# Nanobody mutations against a DUF5655 domain-containing protein

Target sequence: MVIADYFKSIENLLSNSKLIADKTIDFKEFSRDEGMVTGRLLFFGGFTLNFMEYILIEQQRPKYRFNLSDSKAKLIFRYDNASHHKEIPTFPHHKHLGTQVKPSEEVGLEEVISEIEIMILTESNRQC

Starting nanobody: QVQLVESGGGLVQAGGSLRLACIASGRSISDYAMAWFRQAPGKEREFVAAIARISPFTYYGESVKGRFTISRDNAKNTVYLQMNRLKPEDTAVYFCAAFGPGPTSRSRYNPFDFWGQGTQVTVSS

The site on this DUF5655 domain-containing protein is mainly helical, running from E110 to R126 and mixing glutamates with hydrophobic residues such as I118 and L121. It also includes L13, strand residue K95 and loop residues K18 and L19.

All structures and binding effects here are computed, not measured. Each mutant is compared with the template, the best design so far. Mutations are always in the nanobody, and both chains are numbered sequentially.

## F57G, F99H, Y109K and F112K

Problem: The starting nanobody has no reliable pose, so its contacts are unknown. What follows from replacing F57 in CDR2 and three CDR3 aromatics?

Solution: The mutant is a poorer predicted binder and is discarded. It has no reliable pose either, so contacts cannot explain the difference.

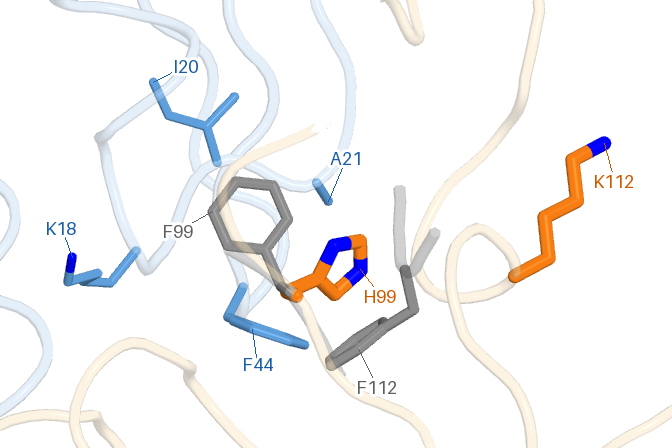
F99H and F112K near target K18, I20, A21 and F44, with the old binder laid onto the new pose (old side chains gray, new orange, target blue). Throughout, dashed lines are the polar contacts of just the one model drawn; the description keeps to bonds found in a majority of the models.

## Y109N and P111L

Problem: CDR3 residues Y109 and P111 have no established contacts. How do asparagine and leucine fare there?

Solution: The modelled interface improves greatly, and this mutant becomes the template. L111 packs against target L121, while N109 grazes target S124. The leucine pairing plausibly anchors the loop, though neither mutation is tested alone.

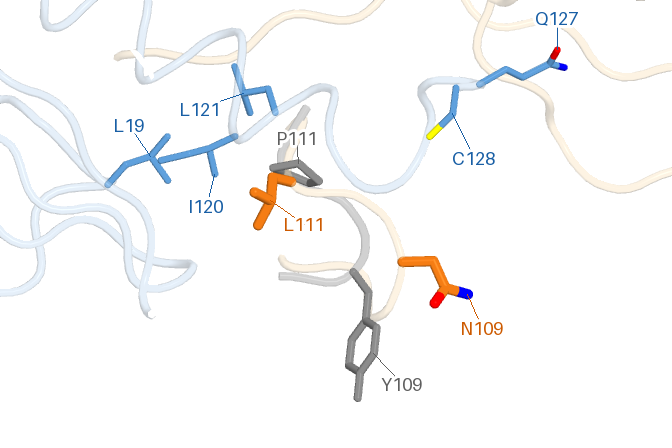
P111L and Y109N with target L19, I120 and L121.

## I54L, P103S, T104R and N109G

Problem: In CDR2, I54 lies against target E110, E111 and S114, its backbone hydrogen-bonding to S114. CDR3 residues P103 and T104 brush target K18, and N109 brushes target S124. What does changing all four do?

Solution: The set is predicted to be damaging and is dropped. L54 still packs and S103 still brushes K18, but R104 and G109 make no lasting contact. Nanobody residues 53, 54, 100 and 102 lose their backbone hydrogen bonds to the target, suggesting that both loops shift.

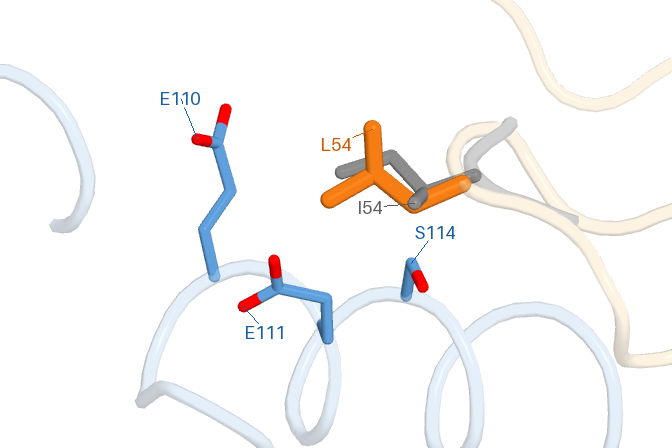
I54L with target E110, E111 and S114.

## T104M and N110A

Problem: In CDR3, T104 and N110 only skim target K18 and N125, respectively. Do nonpolar replacements help?

Solution: The mutant is predicted to bind much more weakly, so the template stays. M104 packs on K18 and nanobody A52 gains target S114, while A110 loses touch. These small contact changes do not explain the drop.

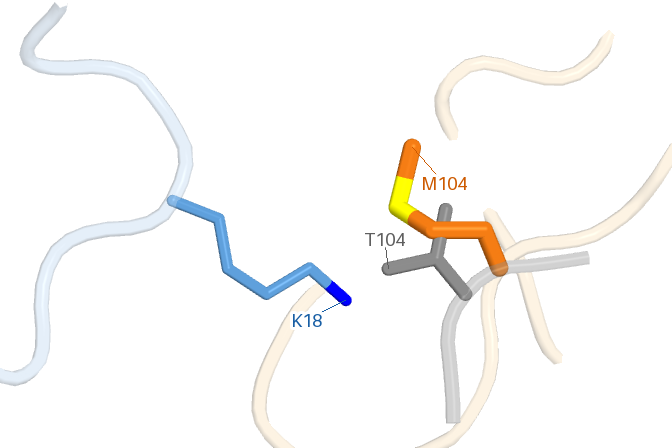
T104M with target K18.

## G102T

Problem: The backbone of CDR3 residue G102 hydrogen-bonds to target K18. Is there room for a side chain?

Solution: The modelled interface deteriorates sharply, and glycine stays. T102 keeps the bond, but nanobody A50 leaves target I118 and nanobody R53 loses its backbone bond to target S114. Branched threonine may strain the loop and shift the whole nanobody.

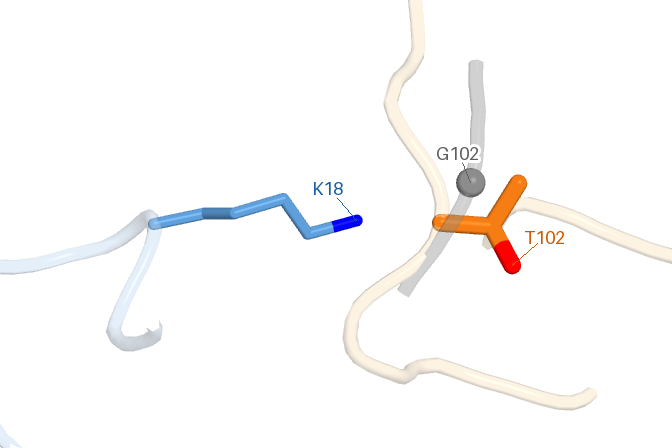
G102T with target K18.

## F57Y and T104I

Problem: F57 rests on target E115, and T104 grazes target K18. What do an added hydroxyl and a greasier side chain bring?

Solution: This mutant is expected to be a weaker binder and is set aside. Yet Y57 keeps its packing and hydrogen-bonds to target Y79 and E115, while I104 packs on K18. The added contacts leave the loss unexplained.

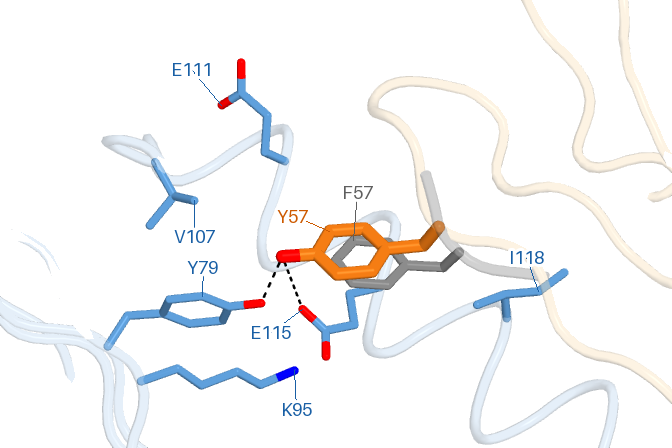
F57Y with target Y79, K95, E115 and I118.

## N110F and F112T

Problem: N110 skims target N125, and CDR3 residue F112 packs against target L121. Can the aromatic ring move two positions earlier?

Solution: The pair is predicted to be highly damaging and is rejected. No dependable pose remains. Threonine may be too small to cover L121, or F110 may disturb the loop.

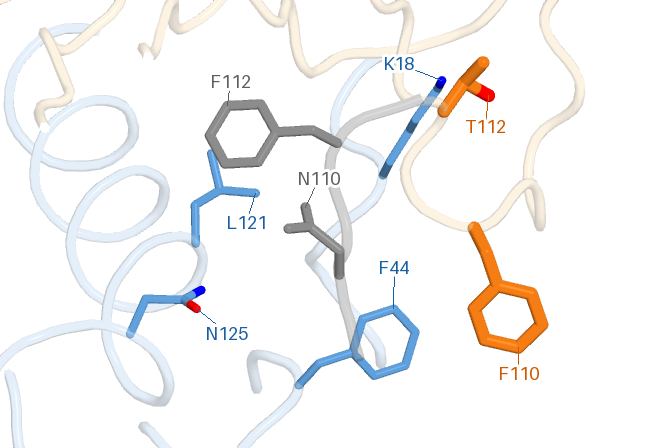
N110F and F112T laid onto the earlier pose, with target K18, F44, L121 and N125.

## F57E and L111M

Problem: F57 contacts target E115, and L111 contacts target L121. How do glutamate and methionine compare?

Solution: The mutant is a far poorer predicted binder, and the template stands. Its placement becomes uncertain. Repulsion between E57 and target E115 is a likely cause, although methionine may also fit L121 less well.

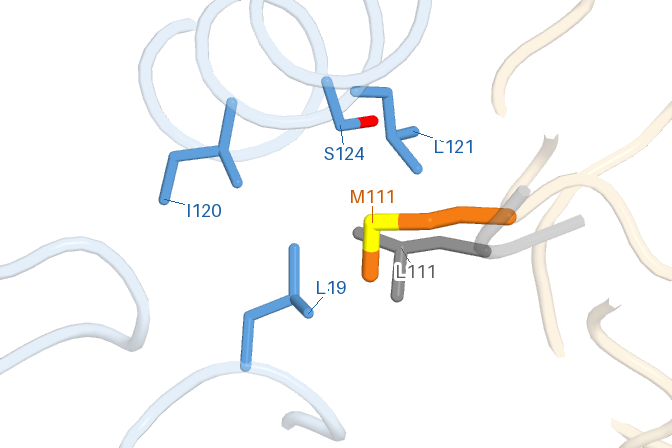
L111M with target L19, I120, L121 and S124.

## F57M

Problem: Can a flexible hydrophobic chain replace the F57 ring against target E115?

Solution: Predicted binding is weaker, so F57 stays. M57 still packs on E115, and nanobody L111 gains target F44. With no contact lost, the reason is unclear, though a flat, rigid ring may suit this surface better.

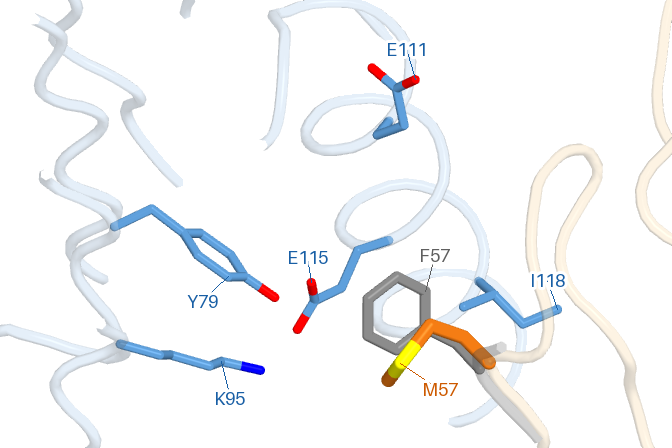
F57M with target Y79, K95, E115 and I118.

## A33M and R53A

Problem: A33 in CDR1 lightly touches target I118 and L121. R53 in CDR2 forms salt bridges with target E110 and E117 and a backbone bond to target S114. What if one grows and the other shrinks?

Solution: The modelled interface deteriorates severely, and neither mutation is kept. No clear pose emerges. Alanine cannot form salt bridges, and M33 may also crowd the helix.

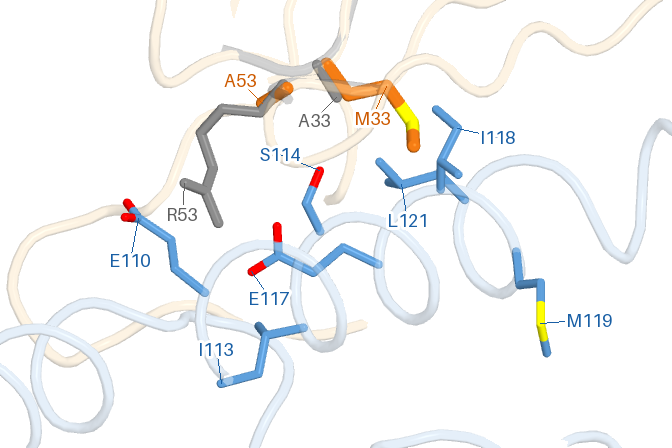
R53A and A33M laid onto the earlier pose, with target E110, E117, I118 and L121.

## R53Y

Problem: Can tyrosine, also large and able to hydrogen-bond, replace R53 between target E110 and E117?

Solution: A much weaker binder is expected, and arginine stays. The pose is again unresolved. This single mutation suggests that the glutamates need a positive partner, which neither tyrosine nor alanine supplies.

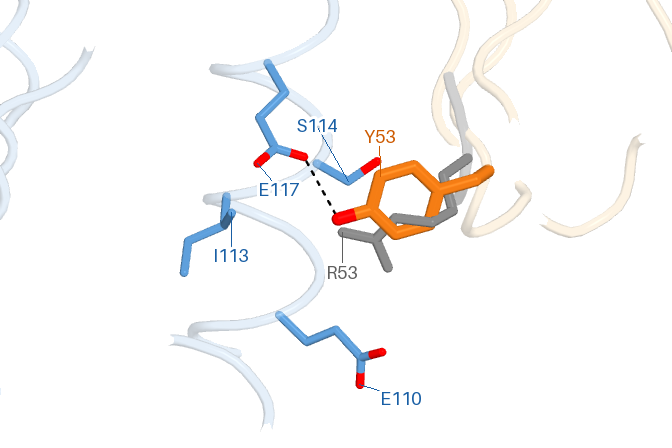
R53Y with target E110, I113, S114 and E117.

## I54T, F57S, F99G and G100D

Problem: I54 and F57 lie on the target helix around E110 to E115. In CDR3, F99 packs against target K18, L19 and L121, and the G100 backbone bonds to K18. What do these four replacements do?

Solution: The mutant is predicted to bind far more weakly and is discarded. It has no convincing pose, probably because three hydrophobic side chains are lost at once. The share due to D100 is unknown.

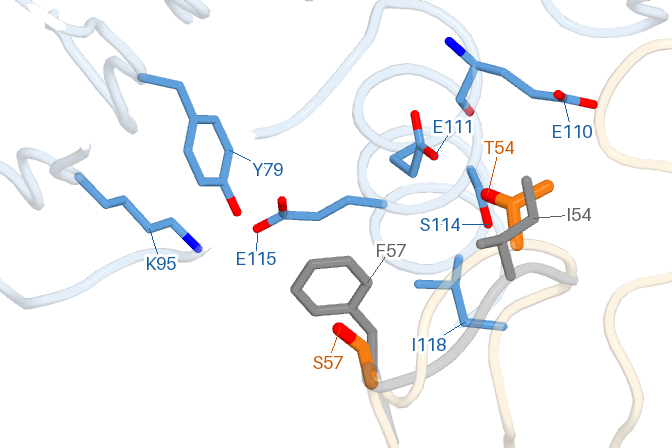
I54T and F57S laid onto the earlier pose, with target E110, E111, S114 and E115.

## I54L, F57Y, Y59E and F99H

Problem: I54 and F57 lie on the target helix, and F99 meets target K18, L19 and L121. Y59 in CDR2 packs against target I118, T122 and R126. What do these four replacements do?

Solution: The combination is predicted to be advantageous and becomes the template. Y57 spans target E115, I118 and M119, and H99 keeps the partners of F99. E59 retains I118 and T122, while L54 retains E110 and E111 but leaves S114.

Nanobody A52 moves from target I118 to S114, and R53 trades its backbone bond to S114 for packing. Broader coverage by Y57 may help, but no mutation is isolated, and three of them also appeared in poorer mutants.

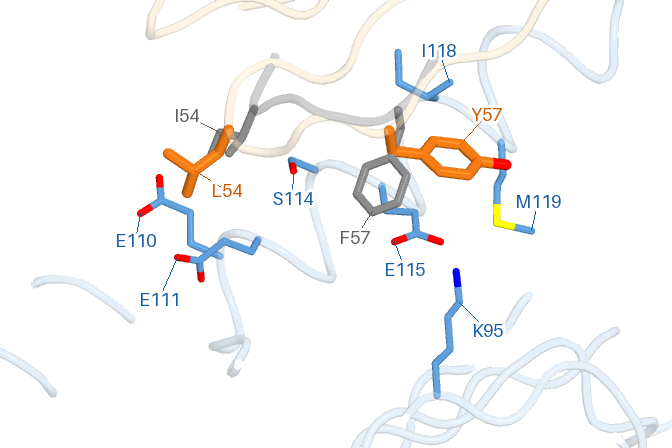
I54L and F57Y with target E110, E111, E115, I118 and M119.

## G100D

Problem: G100 bonds to target K18 through its backbone. What does aspartate do on its own?

Solution: It is predicted to be tolerated, with no clear gain, so the template keeps glycine. The bond survives, probably because it needs no particular side chain. Nanobody P101 adds a backbone bond with K18, and P103 packs on target N16.

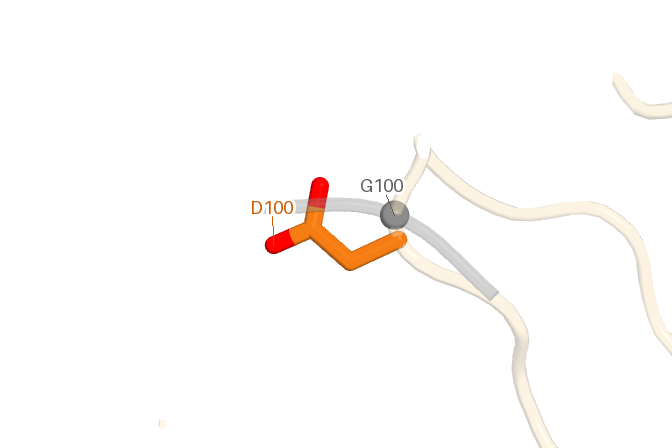
G100D, with no target residue close enough to be drawn.

## L54V

Problem: L54 rests against target E110 and E111. How does the shorter valine fare?

Solution: The mutant is predicted to bind more tightly and becomes the template. V54 keeps both contacts, and nanobody S55 now packs on E111. The smaller side chain may let CDR2 settle closer.

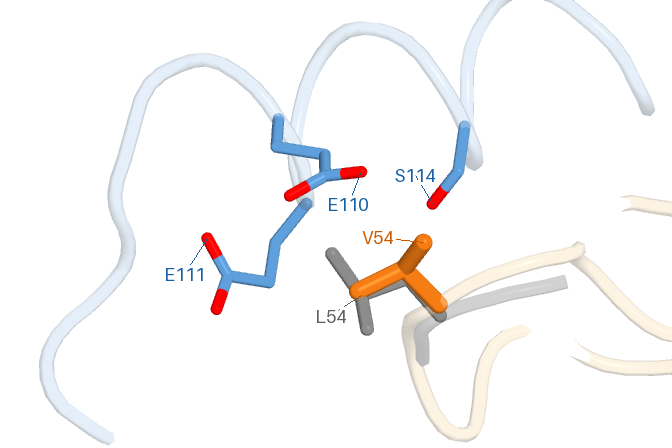
L54V with target E110, E111 and S114.

## V54L and N110D

Problem: V54 packs against target E110 and E111, while nanobody N110 now has no lasting contact. What do leucine and aspartate do together?

Solution: The modelled interface deteriorates, and the template stands. D110 makes no steady contact, and L54 keeps its partners, but nanobody S55 loses target E111. Reversing the previous mutation probably contributes, while the role of D110 is unresolved.

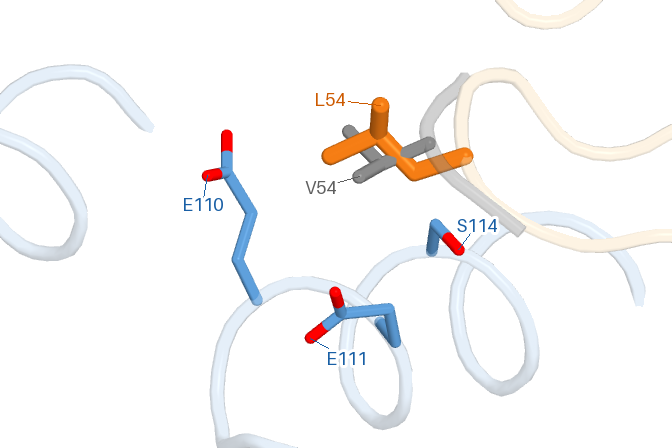
V54L with target E110, E111 and S114.

## What the target wants

The best design carries I54V, F57Y, Y59E, F99H, Y109N and P111L. It is a far better predicted binder than the start, with a moderately confident interface.

Final nanobody: QVQLVESGGGLVQAGGSLRLACIASGRSISDYAMAWFRQAPGKEREFVAAIARVSPYTEYGESVKGRFTISRDNAKNTVYLQMNRLKPEDTAVYFCAAHGPGPTSRSRNNLFDFWGQGTQVTVSS

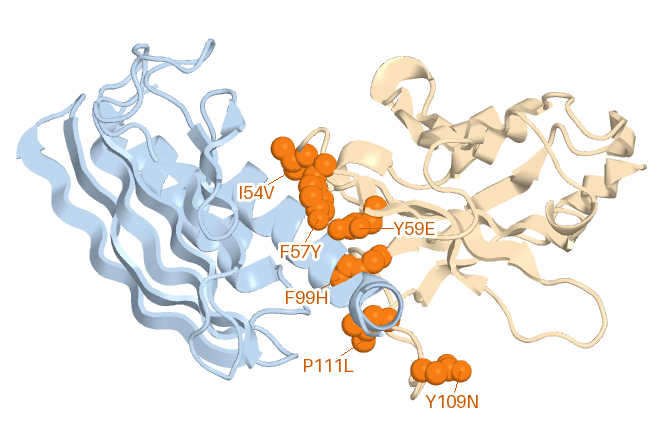
The final complex, with the target pale blue, the nanobody pale orange and side chains that differ from the start as orange spheres.

In CDR2, the predictions favor arginine at 53 to bridge target E110 and E117, compact valine at 54, and an aromatic ring at 57 over target E115, I118 and M119. In the final model, nanobody E59 also forms a salt bridge with target R126, and framework F47 packs on target T122 and N125.

In CDR3, they favor covering target L121 with leucine at 111 and rings at 99 and 112, though these positions change only in combinations. Target K18 is held by the backbones of nanobody G100 and G102 and by a salt bridge from D113.

The predictions argue against removing the charge at 53, putting threonine at 102, or stripping out the rings that line the interface. Every mutant altering nanobody position 104 or 110 also fares worse, although neither is tested alone.